The target is ribosome-binding factor A.

Target sequence: MANHRQERINEDAKRAISEIVRELKDPRIPTMCTVTAVHITPDLKFAKVFVSILDSQEVQQKAIKALVSASGYVRRELAHKIDLRNTPQINFVLDNSIEHGTHIAKLINQVCKDSDE

Starting minibinder: SSVVKAIQKKIIKLLRKYKLHDYVDAVKEFIKKYASDDVEKNLKLLLRILLFLFLAHGPTIKKKDVKEIFKEIKKYMKEYRKENQ

Structure prediction before any mutation:
Amino acid sequence: MANHRQERINEDAKRAISEIVRELKDPRIPTMCTVTAVHITPDLKFAKVFVSILDSQEVQQKAIKALVSASGYVRRELAHKIDLRNTPQINFVLDNSIEHGTHIAKLINQVCKDSDE
Amino acid sequence: SSVVKAIQKKIIKLLRKYKLHDYVDAVKEFIKKYASDDVEKNLKLLLRILLFLFLAHGPTIKKKDVKEIFKEIKKYMKEYRKENQ
Repeated sequence: MANHRQERINEDAKRAISEIVRELKDPRIPTMCTVTAVHITPDLKFAKVFVSILDSQEVQQKAIKALVSASGYVRRELAHKIDLRNTPQINFVLDNSIEHGTHIAKLINQVCKDSDE
Repeated sequence: SSVVKAIQKKIIKLLRKYKLHDYVDAVKEFIKKYASDDVEKNLKLLLRILLFLFLAHGPTIKKKDVKEIFKEIKKYMKEYRKENQ
């Protein structure tokens, strides 16, 4: 209950950052690139932005470099899209949770490991 | 390969149903780039595409539509494994 404001801030930032990232024109960023989560510190100074990219690891690494280089632009655009006291510094990280412990990863494992009945 | 094309068709239909037109060419290009002659590998590739789309647009895409395609992929995976005991 006490964390509903923080959850709302994170979700609003996720929607705004997703829109900004989708409009980036850097060719290193593939179409199958999505923001999966945004975690903003309570003091609003930092935002960790998790990104999932469906492509090779080489393409993923190039895309992250492009996103990092765009962090200042993303921060400025975020300031125009949400009403926060401070606009956080943006830190992009790859999200590999599909393979490593998400509900979705469990579905993949079930399909790949199904035994005959 | 007919199995891969059938599933690809259903994924494209899903994208069009939810007006996710930007992904249509991207999915086709991804399959063209990474598909192989290995049926099981291709089914896993299609599963990753489906799961990515649900992750990217899950609140918009109805879970039942994703589950329908997922069940079909699971069915073909099971049939492939029986044939290759």

All structures and binding effects here are computed predictions, not measurements.

Does Y23I/L51F/L55K/F70I make the binder less sticky toward the target? Yes, it is predicted to be less sticky, so the starting design remains the incumbent. Binder I23 loses the tyrosine's hydrogen bond to target R22 and its contact with T31 and M32. Binder K55 lies against target H100 rather than T36 and I98, while F51 still meets target I104 and I108. The pose shifts, and no single swap can be blamed.

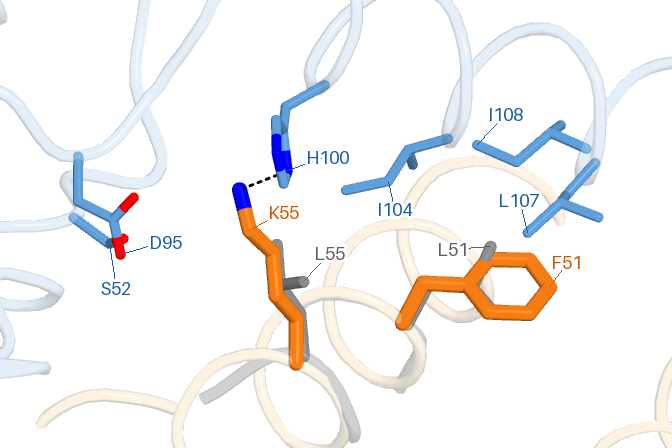
L55K and L51F near target H100, I104 and I108, with the old binder laid onto the new pose (old side chains gray, new ones orange, target residues blue). Only one of the repeated predictions is pictured each time, with dashes for its possible hydrogen bonds; the text goes by what most predictions agree on, which may be fewer bonds.

Is F52I a better binder, a worse one, or equivalent? A far worse one, by prediction. In the incumbent, F52 on helix 3 nestles against target M32, C33, T34 and L54. With isoleucine, the binder cannot be placed reliably. Both residues are hydrophobic, so the ring's size and flat shape probably matter.

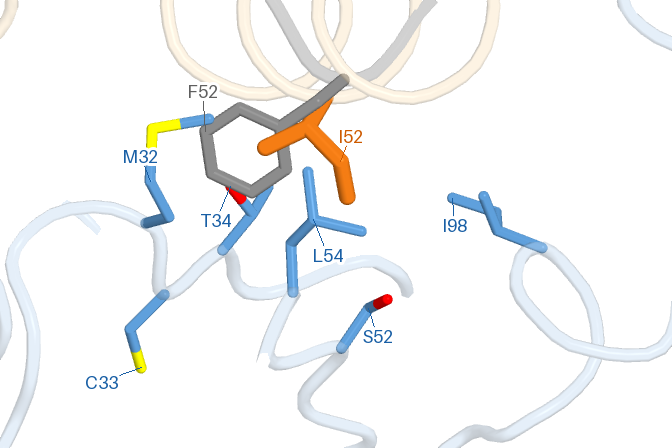
F52I among target M32, C33, T34 and L54.

True or false: relative to the incumbent, A26F/L51V/K78D would favor binding? False; it is predicted to disfavor binding strongly, and no convincing complex emerges. Binder A26 originally rests on target T31, and L51 on target I104 and I108, while K78 has no stable partner. Crowding at 26 or shorter reach at 51 could be responsible.

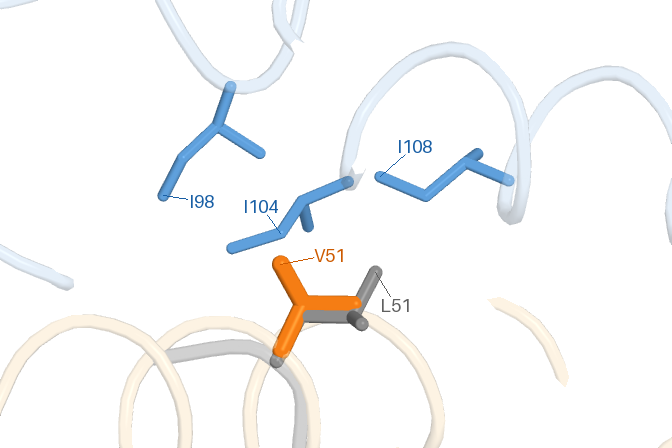
L51V near target I98, I104 and I108, with the variant laid onto the earlier pose.

Which way does affinity move with D22Y/R48I/R81D? Downward, in the prediction. Binder I48 still touches target L54 but cannot make the arginine's salt bridge to target E99. The new Y22 reaches target R22 and the backbone of T31, while binder Y23 leaves its old partners for target T34 as the pose shifts. The new contacts apparently do not repay the losses.

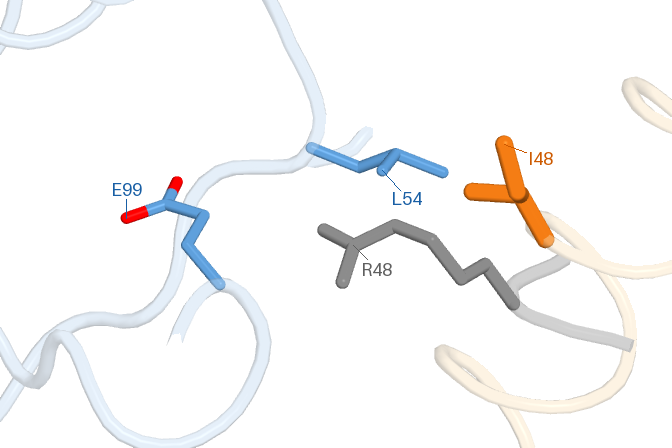
R48I beside target L54 and E99.

With Y34K, does the binder lose stickiness? Yes, its predicted grip weakens. On binder helix 2, Y34 lies against target D55 and S56, hydrogen bonding to the former and to the backbone of the latter. Lysine only grazes them, and the salt bridge from binder K33 to target D55 also goes. A positive charge near an aspartate seems no substitute for a well-placed tyrosine.

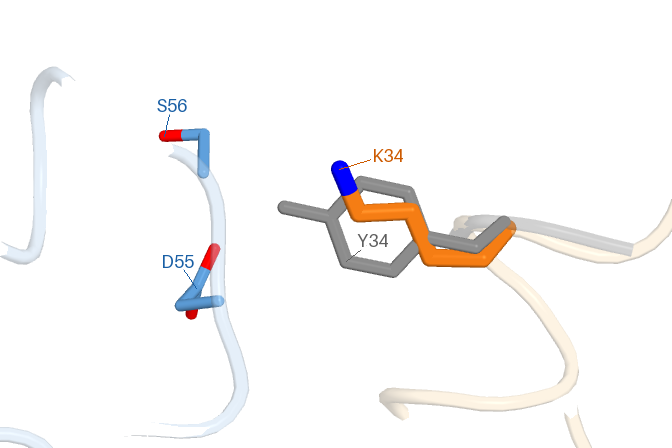
Y34K beside target D55 and S56, with the old binder laid onto the new pose.

How does Y34E/K44R/L55Y/R81L rate: better, worse, or equivalent? Worse, as modelled. Binder E34 loses the tyrosine's hydrogen bonds and brings a negative charge toward target D55, which may repel it. Binder Y55 keeps leucine's contact with target I98 but drops T36. Either could hurt; the other swaps lie at or beyond the interface's edge.

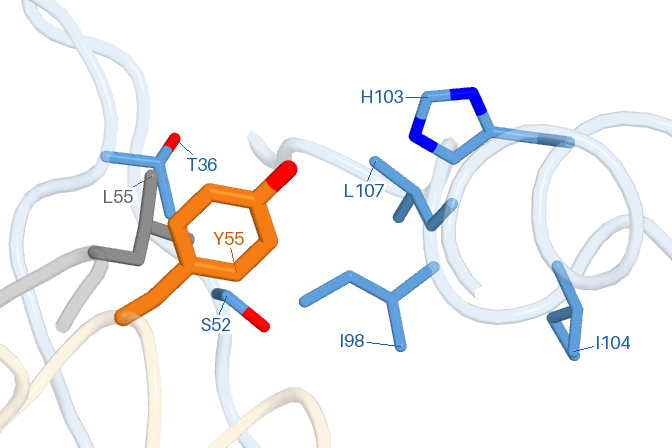
L55Y near target T36, I98 and I104.

True or false: I49V would favor binding? False; predicted binding is about the same, and the incumbent stays. Valine is a carbon smaller but still reaches target L54 from binder helix 3, which appears to be enough. The hydrogen bond from binder Y23 to target R22 disappears without evident cost.

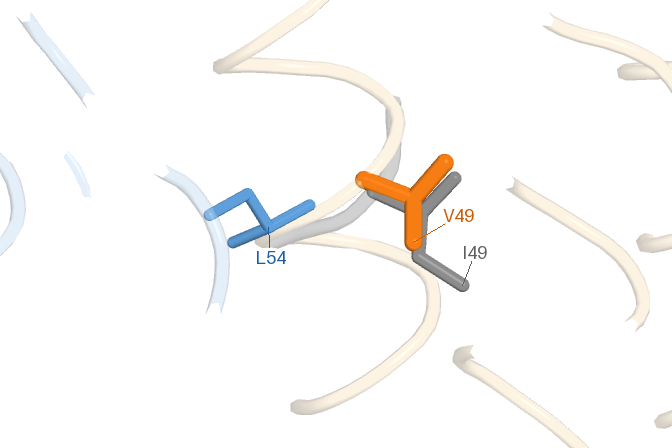
I49V beside target L54.

Where does affinity go with K74R? Nowhere much, according to the prediction. Neither lysine nor arginine makes lasting contact with the target from this spot on binder helix 4, and the charge is unchanged. The swap is not kept.

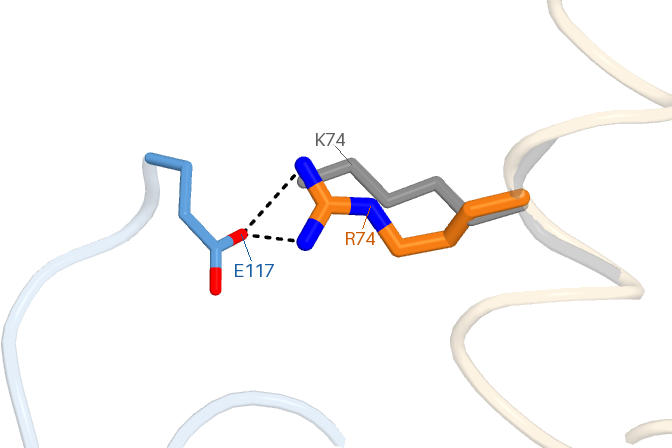
K74R and target E117, with the old binder laid onto the new pose.

Does F54I make the binder less sticky? No, it is predicted to be stickier, and this design becomes the incumbent. The contacts do not explain why: neither residue steadily touches the target in this comparison. The smaller side chain might let helix 3 settle differently. Binder Y23 again loses its hydrogen bond to target R22, suggesting that bond is dispensable.

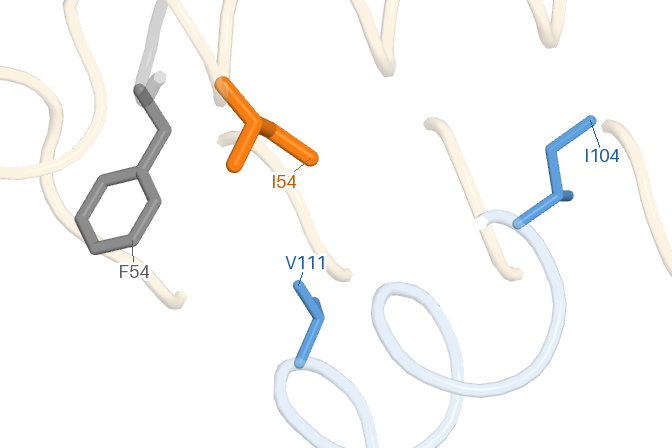
F54I near target I104 and V111.

Is F30Y better, worse, or equivalent? About equivalent in computed binding, so F30 stays. Either ring on binder helix 2 leans on target M32 and L54, and the added hydroxyl finds no hydrogen bond across the interface. The salt bridge between binder R48 and target E99 drops out with little net effect.

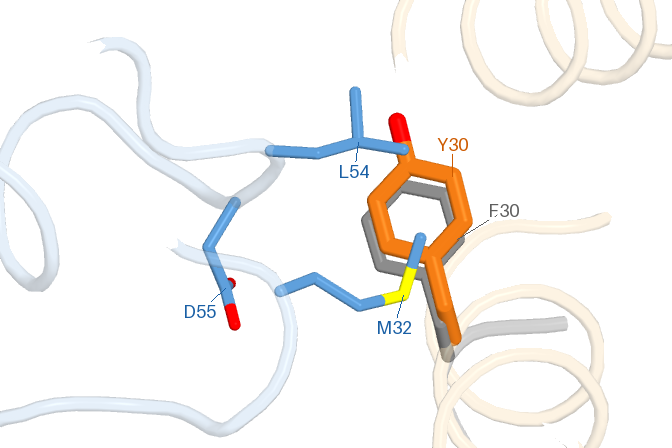
F30Y near target M32, L54 and D55.

True or false: K74L would improve on the incumbent? False; modelled binding is essentially unaffected. Leucine picks up a hydrophobic contact with target I108 where lysine had none. An extra contact does not guarantee a gain, and the swap is left behind.

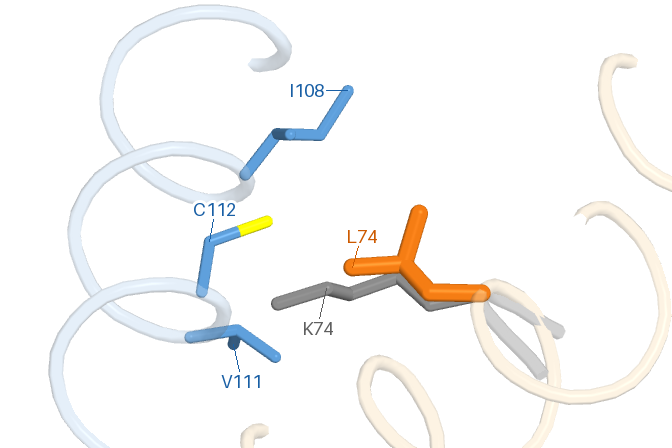
K74L near target I108, V111 and C112.

In which direction does H21P move affinity? Predicted affinity stays about where it is, and the incumbent is unchanged. Neither residue engages the target. Proline often disrupts helices, but this position is at the start of binder helix 2, where its rigid backbone is probably easier to accommodate.

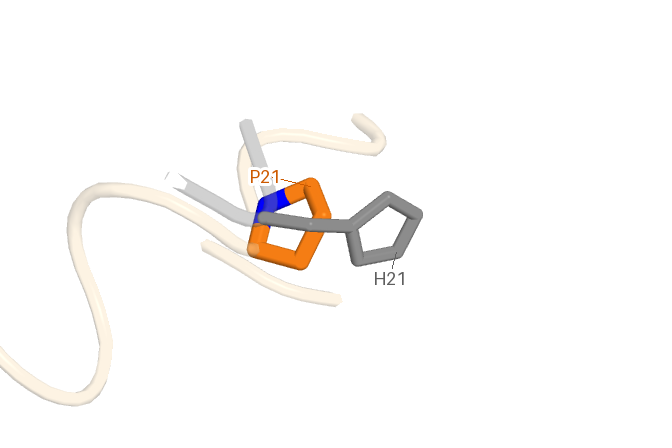
H21P, with no target residue close enough to be drawn.

Is the binder less sticky with F52D? Yes, far less in the prediction, which finds no dependable pose. The incumbent's ring contacts target M32, C33, T34, L54 and I98. Aspartate offers a small, charged group to this largely nonpolar patch, likely sacrificing packing while paying to shed its water.

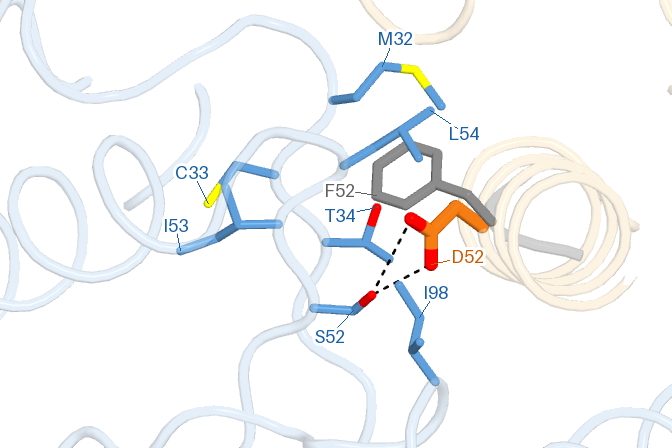
F52D among target M32, C33, T34, L54 and I98.

Better, worse, or equivalent: Y23W/K33W/Y34F/K74H? Far worse, as computed. Binder W33 loses the salt bridge to target D55, and F34, lacking a hydroxyl, loses the hydrogen bonds to target D55 and S56. Binder W23 still covers target T31 and M32, and H74 gains a hydrogen bond to the backbone of target C112. Stripping the polar contacts around target D55 is a plausible cause, though it is not isolated here.

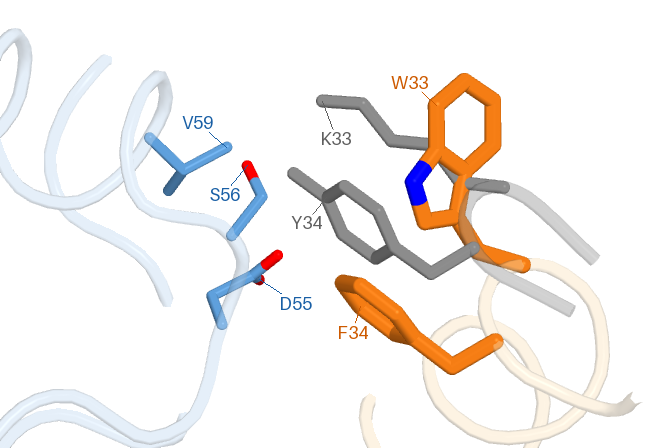
Y34F and K33W near target D55, S56 and V59.

True or false: I49W would strengthen binding? False; it is predicted to weaken binding greatly. Tryptophan keeps isoleucine's contact with target L54 and also reaches M32. However, binder Y23 loses its hold on target M32, and binder R48 its salt bridge to target E99. Since valine is tolerated here, the likely trouble is a bulky ring displacing its neighbors.

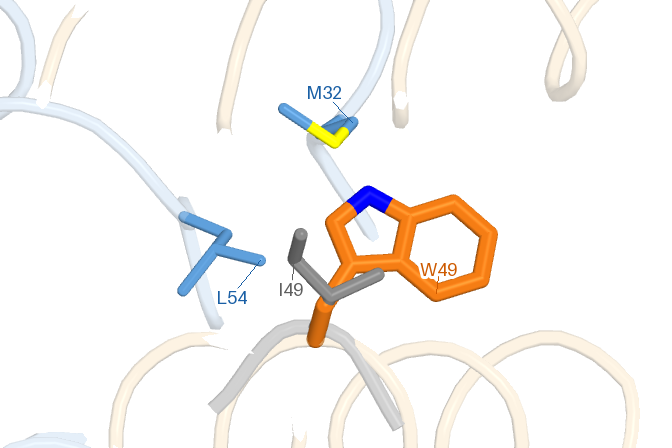
I49W beside target M32 and L54.

Which way does affinity move with K9R/L20R/G58P/F70M? Upward, by prediction, and all four swaps join F54I in the incumbent. Neither arginine holds on to the target, and M70 gives up phenylalanine's contact with target I108. Binder P58 only brushes target R22, but its loop neighbor H57 now meets target R15. Binder V27 and L51 also gain contacts, with target M32 and I98 respectively. Proline may stiffen the loop usefully, but the credit belongs to the group.

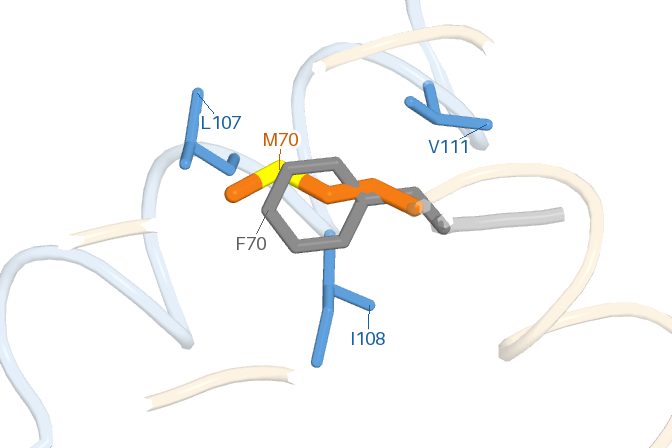
F70M near target L107, I108 and V111.

Does Y23Q leave the binder less sticky? Yes, it is modelled as far less sticky. Tyrosine spans target T31 and M32, whereas glutamine keeps only M32. Farther away, binder Y34 loses its packing against target D55, and binder L51 slips off target I98. The incumbent already lacks the bond to target R22, so the tyrosine's value probably lies in its broad ring.

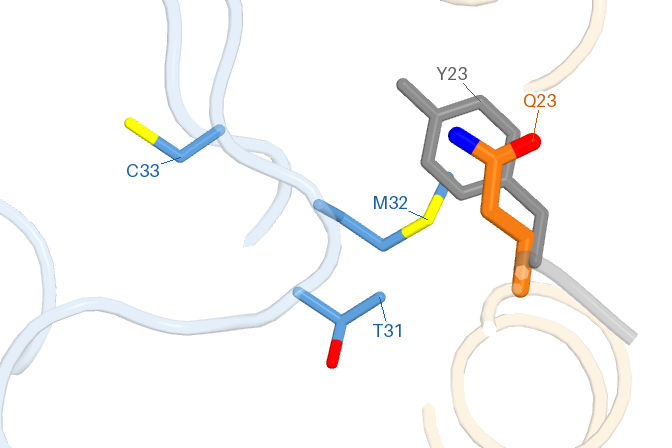
Y23Q near target T31, M32 and C33.

Is A26G/V27A/L47R a better binder, a worse one, or equivalent? A better one, in the prediction, and all three swaps are carried forward. Binder G26 and A27 merely skim target M32, which their larger predecessors pressed against, and R47 loses leucine's faint touch on target I108. These thinner contacts do not explain the gain, though smaller residues might ease the fit of helix 2.

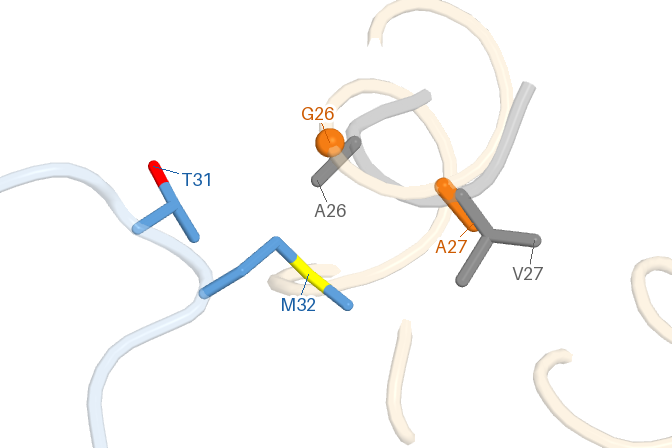
A26G and V27A beside target T31 and M32.

True or false: K33S/R47I/F52K/K67Q would favor binding? False; it is expected to disfavor binding heavily, and the incumbent stands. Binder K52 hydrogen bonds to target S52 and the backbone of I53, but abandons target M32, C33, T34 and I98. The pose shifts, and binder positions 33 and 34 both lose their links to target D55. New contacts from I47 to target I108 and from Q67 to target V111 apparently cannot compensate. The result fits the earlier swaps at 52, although the other changes may contribute.

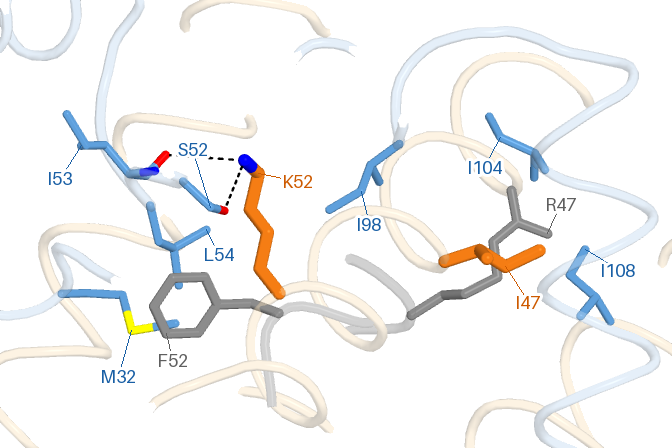
F52K and R47I near target M32, S52, I53, L54 and I108.

The best design overall carries K9R/L20R/A26G/V27A/L47R/F54I/G58P/F70M. It is predicted to bind far better than the start, with a confidently modelled interface.

Final sequence: SSVVKAIQRKIIKLLRKYKRHDYVDGAKEFIKKYASDDVEKNLKLLRRILLFLILAHPPTIKKKDVKEIMKEIKKYMKEYRKENQ

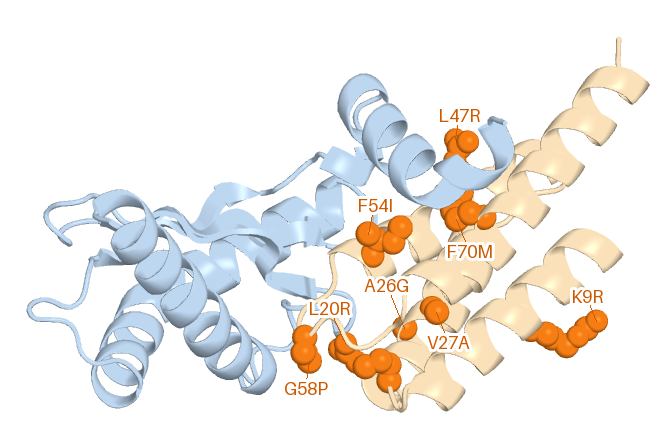
The whole final complex, with the target pale blue, the binder pale orange and the side chains that differ from the start as orange spheres.

So what does this target want? The predictions favor phenylalanine at binder position 52, against target M32, C33, T34, L54 and I98, and a ring such as tyrosine at 23, over target T31 and M32. They also favor a polar grip beside that patch: binder Y34 hydrogen bonds to target D55 and S56, while binder K33 forms a salt bridge to the same aspartate. Binder R48 pairs with target E99, though that bridge seems less essential.

Along binder helix 3, moderate aliphatic side chains appear to suit the target: isoleucine or valine at 49 against target L54, leucine at 51 against target I98, I104 and L107, and leucine at 55 against target T36 and I98. The leucines are changed only in combinations, so their case is less certain. Isoleucine is favored over phenylalanine at binder 54, and it touches target V111 in the final design. There, binder M70 also meets target I108, and H57 lies against target K14, R15 and S18. Small residues at binder 26 and 27 and proline at 58 belong to favored groups of swaps, but none is tested alone.

The predictions argue against replacing binder F52, removing the ring at 23, putting a charge at 34 or forcing a bulky side chain into 49. They show little to gain from the single swaps tried at 21, 30 and 74.